# Designing a minibinder for a GreA/GreB domain protein

The target is the transcription elongation factor GreA/GreB C-terminal domain-containing protein from Thalassotalea.

Target sequence: MDISQKKTVKQALLVQLANALEAAKQAAKNAHLAAIDDQSVAETQYDTLAIEASYLAEGHSRRVNELSLAMSQVSNLIIEPHHTIAMASLIQLASQEHHYFISPAGGGLTIKADIQTTIIITPSSPIGAALMGKEEGDEVIVSIGENNMHDEIISIV

Starting binder sequence: QFSILLLFPKEELEKYIRFMKERYGATEEEINALAREYMEKGQFADETIRSVNAELRRRYEERNQ

Predicted structure:
């Protein structure tokens, strides 16, 4: 558990964001082409399909913008050793086999590198918020409804 | 497994849980199990949430035909 593992997680996250961005760009392009094509047919009788295709194209464009921002935010993360949990910390808890990586984007993604699994979390999530500012040896307690977590921080980089 | 604790802003998660319980009769165990399933398929958080919502709605509609 060292800085090279952190670099690997950042790089793998960027790859997943890039793949999602390309898929979103393709979906936006496909929806746009369908909207143009449906407008030609809609001049005949069925305008509703062209309107729905145009609405879907707008949704895909917003997704492209969101993923572009996510890639920029993750790209700009500075990878350095941490003793106090902050943005871009890699964290190991005592009761969990997977690690956690604090990221501005990509929350919920699972990164598998070799035999080590890392889950991406944002600082605003309940687990992320409970971890921010903690140090090795600290307890982490999260209780929302029936969802309860009680663990210990054993490693940070 | 604490899947939904990873996916939401802290302030919104309680509202989400209440809404899914009231609207679709969902349990927190159901929500977490579905979230875990979709997360393991490599979906982003927002895609996972949309998938959970759609499946819980589908189950509700089948029970209440």
């Amino acid at each position: 558990m060292d800085i090279s593992q952190k670099k690997t997680v950042k790089q793998a996250l960027l790859v997943q964001l890039a793949n999602a961005l390309e898929a979103a760009k393709q979906a936006a392009k496909n929806a746009h082409l369908a909207a143009i094509d449906d407008q030609s047919v809609a001049e005949t009788q069925y305008d509703t399909l062209a309107i729905e295709a145009s609405y879907l194209a707008e949704g895909h464009s917003r997704r492209v913008n969101e993923l572009s921002l996510a890639m920029s935010q993750v790209s700009n993360l500075i990878i350095e050793p941490h003793h106090t949990i902050a943005m871009a910390s890699l964290i190991q808890l005592a009761s969990q086999e997977h690690h956690y990586f604090i990221s501005p984007a990509g929350g919920g993604l699972t990164i598998k590198a070799d035999i080590q699994t890392t889950i991406i979390i944002t600082p605003s999530s309940p687990i992320g918020a409970a971890l921010m500012g903690k140090e090795e040896g600290d307890e982490v307690i999260v209780s929302i409804g029936e969802n309860n977590m009680h663990d210990e921080i054993i490693s940070i980089v | 497994q604490f899947s939904i604790l990873l996916l939401f802003p802290k302030e919104e998660l309680e509202k989400y849980i209440r809404f899914m319980k009231e609207r679709y009769g969902a349990t927190e165990e159901e929500i977490n199990a579905l979230a875990r399933e979709y997360m393991e398929k490599g979906q982003f958080a927002d895609e996972t949430i949309r998938s959970v919502n759609a499946e819980l709605r589908r189950r509700y509609e089948e029970r209440n035909q």

All structures and binding outcomes here are computed predictions, not measurements.

## Candidate 1

Problem: Would E28T/E47Q in the binder help or hurt the interaction?

Solution: Hurt, severely, according to the prediction. Binder Glu28 originally hydrogen-bonds to target Asn147 and the backbone of target Glu146, while binder Glu47 only grazes target Arg63. The candidate cannot be placed reliably on the target. Threonine may be too short to keep those bonds, but either substitution could be responsible. The starting design remains the baseline.

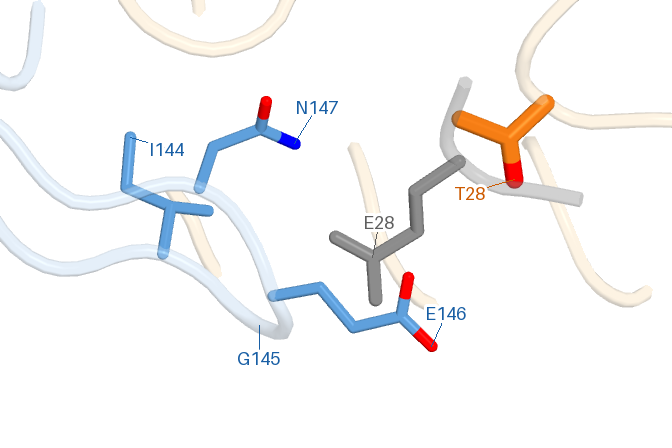
E28T near target Ile144 to Asn147, with the old side chain gray, the new one orange and target residues blue. In every panel, a dashed line is a polar contact in that particular model; the text counts only contacts that most of the models share.

## Candidate 2

Problem: What would you expect from E14R/F44L?

Solution: Expect much weaker binding. In the baseline, binder Glu14 rests against target Ile144, and binder Phe44 covers a hydrophobic target patch of Leu17, Ala20, Leu67, Gly106 and Leu109. No dependable bound arrangement emerges for the candidate. The charge reversal, the smaller leucine or both may be to blame, and neither is kept.

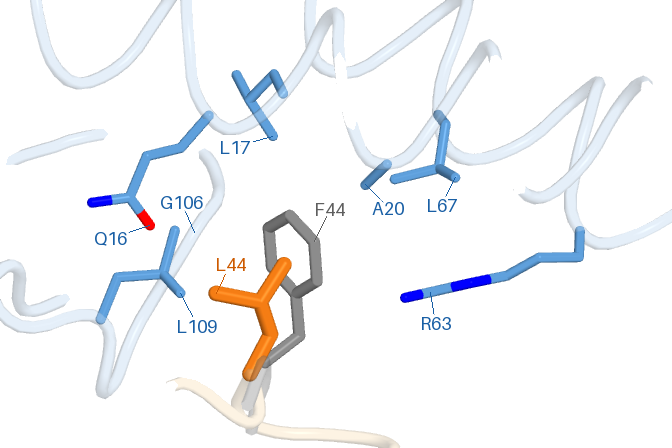
F44L overlaid on the baseline pose, near target Leu17, Ala20, Leu67 and Leu109.

## Candidate 3

Problem: Does E28N/F44M weaken binding?

Solution: No, it is predicted to strengthen it. Binder Asn28 keeps the hydrogen bond to target Asn147. It gives up the bond to the backbone of target Glu146, but also removes a negative charge beside that residue, which now forms a salt bridge with binder Lys21. Binder Met44 retains target Leu17, Leu67 and Leu109, losing Ala20. Reduced repulsion or methionine's flexible fit could explain the gain. This becomes the baseline.

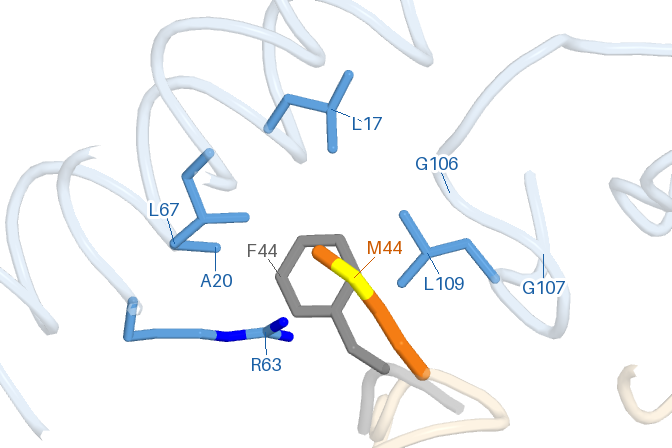
F44M among target Leu17, Ala20, Leu67 and Leu109.

## Candidate 4

Problem: Would S3F/L5F help or hurt?

Solution: Hurt, with a large predicted loss. Both binder loop residues touch target Asn147 in the baseline, and Ser3 also hydrogen-bonds to it. With the phenylalanines, the binder's placement becomes uncertain. Losing the hydroxyl and crowding the loop are both plausible causes. The baseline stands.

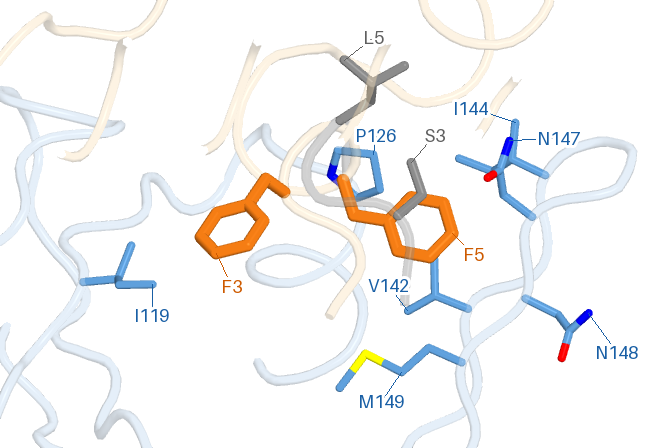
S3F/L5F near target Pro126, Ile144, Asn147 and Met149.

## Candidate 5

Problem: What should happen if L6F/N28E is applied?

Solution: Expect stronger binding, probably. In the baseline, binder Leu6 occupies the site that Leu5 holds in the starting design, against target Pro126, Ile127, Val142 and Ile144. Binder Phe6 preserves the backbone hydrogen bond with target Ile127 and exchanges contact with Pro126 for Met149.

Restoring binder Glu28 brings back both the bond to the backbone of target Glu146 and the nearby like charge. The ring may fill the hydrophobic site better, though its contribution is not isolated. Both substitutions carry forward.

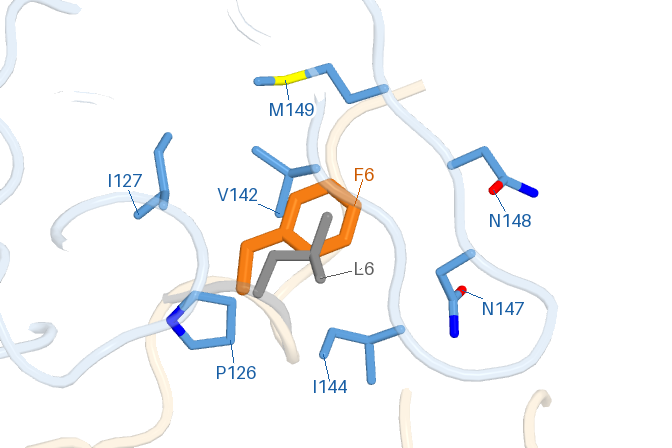
L6F among target Ile127, Val142, Ile144 and Met149.

## Candidate 6

Problem: Does F8A weaken binding?

Solution: No, modelled binding improves. Binder Phe8 only brushes target Ser125 and Pro126, and Ala8 is similarly peripheral. Elsewhere, binder Phe6 gains target Ser143, while binder Phe2 loses target Ile127 and binder Met44 loses target Leu17 and Gly106. These mixed changes offer no clear explanation, though shedding an underused ring may let the loop settle. Ala8 joins the baseline.

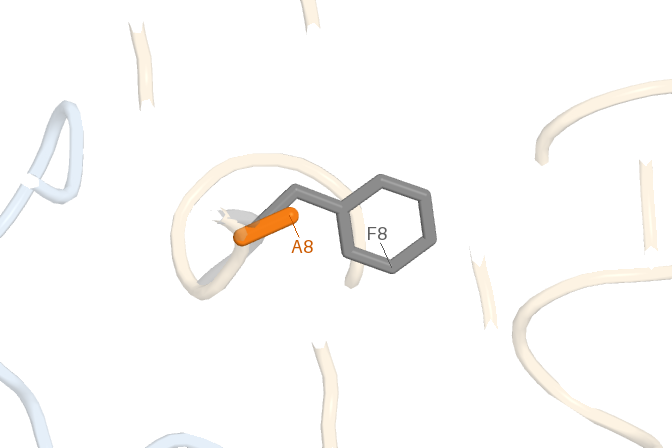
F8A, with no target residue close enough to be drawn.

## Candidate 7

Problem: Would A8G help or hurt?

Solution: Hurt, the prediction says. Binder Ala8 lightly touches target Ser124 to Pro126, whereas Gly8 skims only Ser125. Binder Phe2 loses target Gln96 and Met149, and binder Phe6 loses target Ser143. Glycine's extra backbone freedom may loosen the loop that carries both rings. Alanine stays.

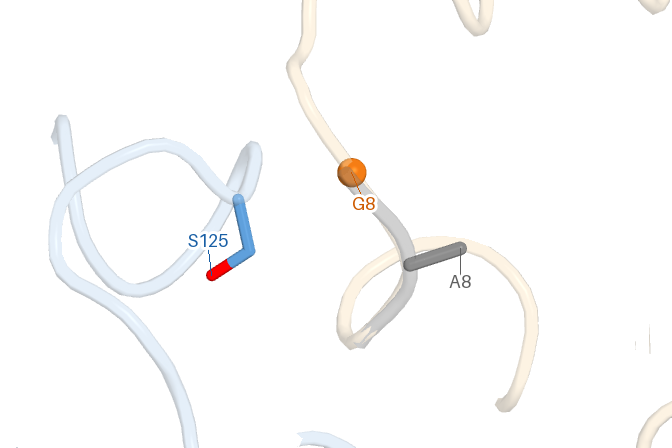
A8G beside target Ser125.

## Candidate 8

Problem: What would you expect from K21Q?

Solution: Expect weaker binding. Lys21, in the binder's first helix, forms a salt bridge with target Glu146, while neutral glutamine makes no lasting target contact. The positive charge is probably useful here because binder Glu28 also sits close to that target glutamate. The baseline keeps Lys21.

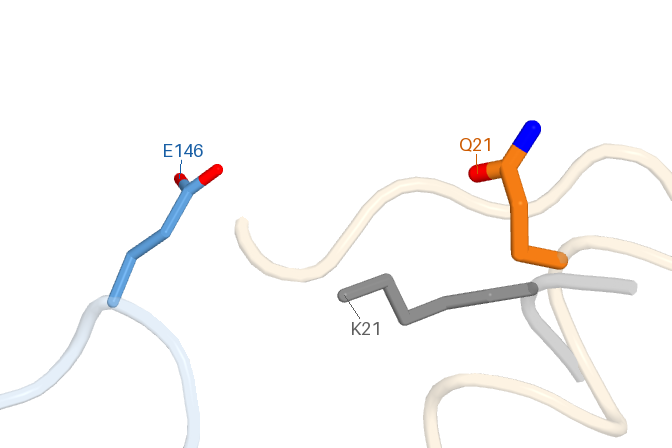
K21Q beside target Glu146.

## Candidate 9

Problem: Does F6Y weaken binding?

Solution: Yes, predicted binding falls sharply. Of the broad target surface under binder Phe6, tyrosine retains only Ile144 and Asn147, and the backbone bond to target Ile127 disappears. Binder Gln1 and Phe2 lose contacts too. Tyrosine adds just a hydroxyl, which suggests that this largely hydrophobic site lacks either room or a hydrogen-bond partner for it. Phe6 stays.

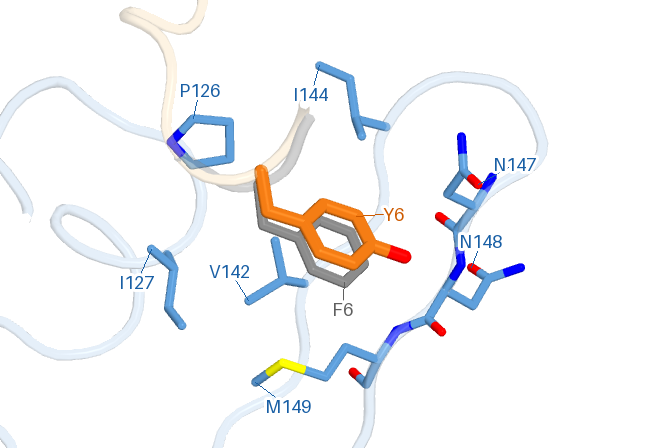
F6Y among target Ile127, Val142, Ile144 and Asn147.

## Candidate 10

Problem: Would I49L/N53I help or hurt?

Solution: Neither, really: computed binding is about the same. Both positions lie in the binder's third helix and have no persistent target contact before or after. Binder Phe2 picks up target Ile127, but no overall advantage follows, so the baseline is unchanged.

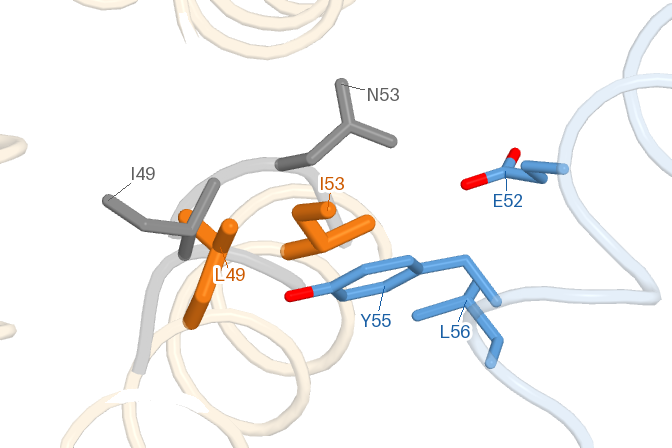
I49L/N53I with target Glu52, Tyr55 and Leu56.

## Candidate 11

Problem: What should happen if the binder receives F2V/P9M?

Solution: Expect far weaker binding. Binder Phe2 lies against target Gln96, Tyr100 and Met149, while binder Pro9 hardly reaches target Ser124 and Ser125. The candidate yields no trustworthy complex. Valine may be too small to replace the ring, or losing proline may relax the loop. Neither substitution is kept.

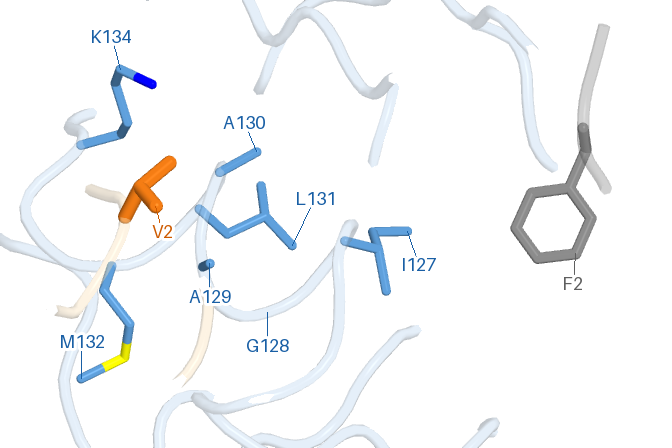
F2V overlaid on the baseline pose, near target Ile127, Ala129, Leu131 and Met132.

## Candidate 12

Problem: Does N32H/G42I weaken binding?

Solution: Yes, and the predicted loss is large. In the baseline, binder Asn32 hydrogen-bonds to target Asn147, and binder Gly42 sits in a loop at the edge of target Leu109. The new contacts cannot be read with confidence. Histidine might disrupt the bond, or branched isoleucine might strain a turn suited to glycine. The baseline stands.

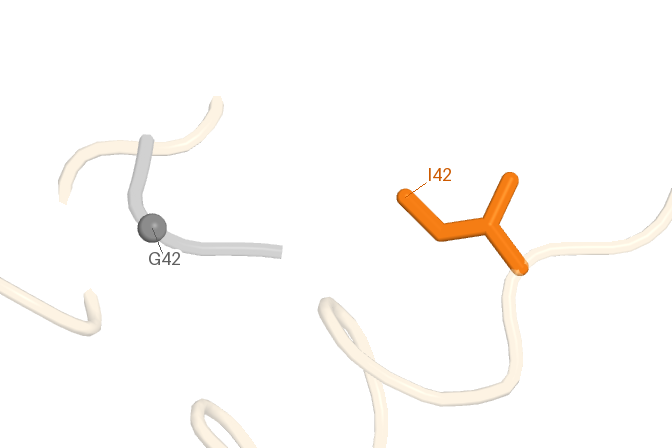
G42I overlaid on the baseline pose, with no target residue close enough to be drawn.

## Candidate 13

Problem: Would N53I alone help or hurt?

Solution: Help, in the prediction. Neither asparagine nor isoleucine at this binder position holds a target contact, yet binder Phe2 gains target Ile127 and binder Lys10 settles against target Ser124. The effect is presumably indirect, perhaps through the binder's own fold. In candidate 10, I49L may offset this benefit. Ile53 enters the baseline.

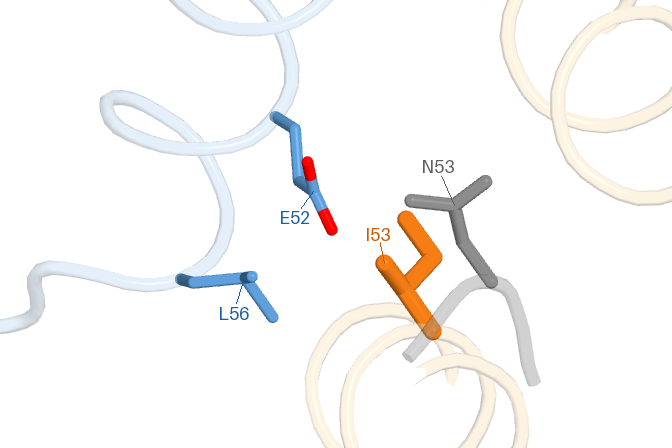
N53I with target Glu52 and Leu56.

## Candidate 14

Problem: What would you expect from F2T/I53Q?

Solution: Expect much weaker binding. Binder Phe2 spans target Gln96, Tyr100, Ile127 and Met149, whereas Thr2 offers only a hydrogen bond to Tyr100. Binder Gln1 also loses its backbone bond with target Asn148. Lost aromatic packing is a likely cause, but binder position 53, still without steady target contact, has already proved influential and may contribute. Both substitutions are dropped.

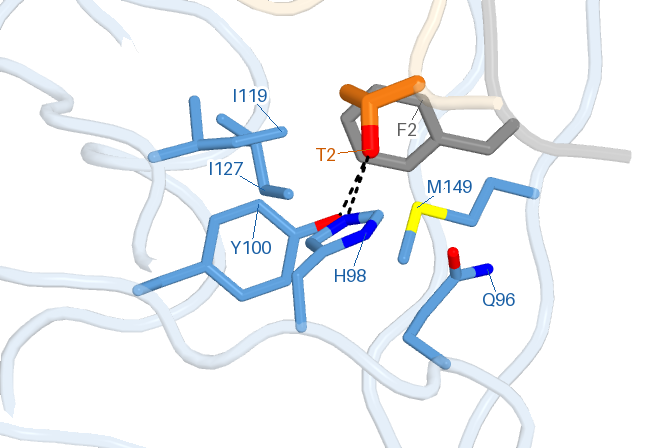
F2T among target Gln96, Tyr100, Ile127 and Met149.

## Candidate 15

Problem: Does E29A weaken binding?

Solution: No, predicted binding looks essentially unaffected. Although it neighbors Glu28 in the binder's second helix, position 29 does not consistently touch the target as either glutamate or alanine. Its charge seems dispensable, but with nothing gained, the baseline keeps Glu29.

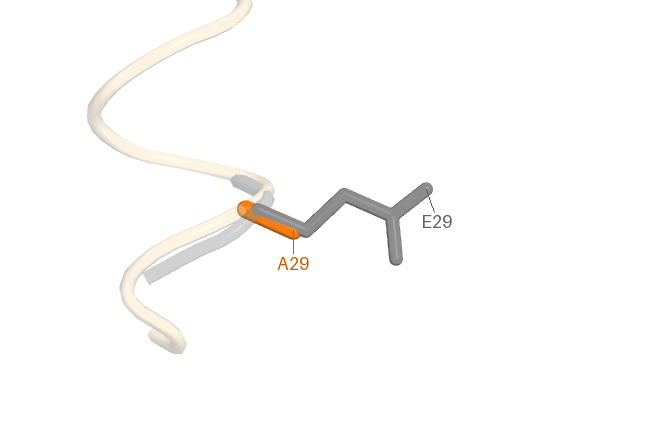
E29A, with no target residue close enough to be drawn.

## Candidate 16

Problem: Would L5M/N32Q help or hurt?

Solution: Hurt, by a wide predicted margin. Binder Met5 presses against target Ile144 and Asn147, which Leu5 only grazes, and binder Gln32 preserves the hydrogen bond to Asn147. However, binder Gln1 loses its backbone bond with target Asn148, and binder Ser3 and Lys10 lose packing against target Asn147 and Ser124, respectively. Either longer side chain may push the binder's opening loop out of place. Neither is kept.

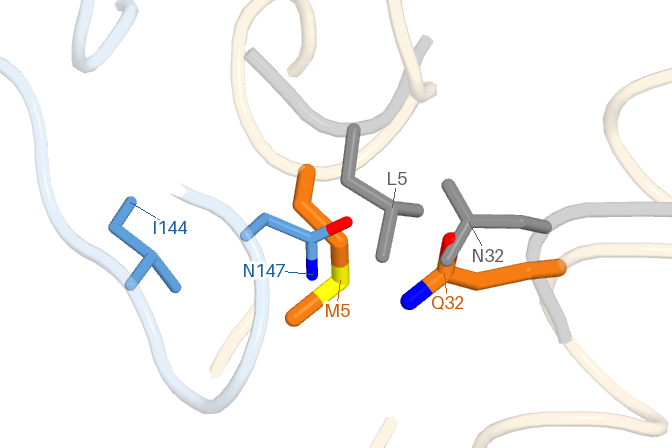
L5M/N32Q beside target Ile144 and Asn147.

## The resulting design

The best design is candidate 13, which carries L6F/F8A/F44M/N53I. It has a confidently modelled interface and is predicted to bind far better than the starting design.

Final binder sequence: QFSILFLAPKEELEKYIRFMKERYGATEEEINALAREYMEKGQMADETIRSVIAELRRRYEERNQ

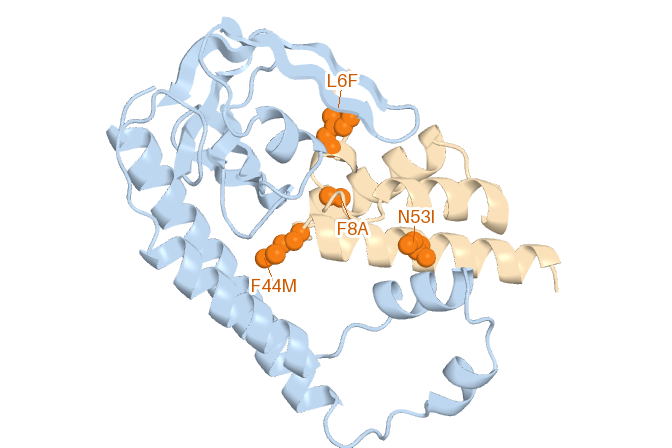
The final complex, with the target pale blue, the binder pale orange and the L6F/F8A/F44M/N53I side chains as orange spheres.

## What this target wants from a binder

The predictions favor phenylalanines in the binder's opening loop. Binder Phe6 covers target Ile127, Val142, Ile144 and Met149, and binder Phe2 covers the adjoining target surface around Tyr100. Backbone hydrogen bonds from binder Gln1, Phe6 and Lys10 secure this stretch. At binder position 8, alanine is favored over both phenylalanine and glycine.

Around target Glu146 and Asn147, the favored binder residues are polar: a positive Lys21, a hydrogen-bonding Asn32, and glutamate or asparagine at position 28. Farther along, hydrophobic binder Met44 meets target Leu67 and Leu109, and acidic binder Asp46 and Glu47 pair with target Arg63. Isoleucine is favored at binder position 53, apparently for indirect reasons.

The clearest things to avoid in the binder are tyrosine at 6, glycine at 8 and loss of the charge at 21. Small residues at 2, larger ones at 3, 5, 32 or 42, threonine at 28 and leucine at 44 are also suspect, although their predicted losses all come from paired substitutions.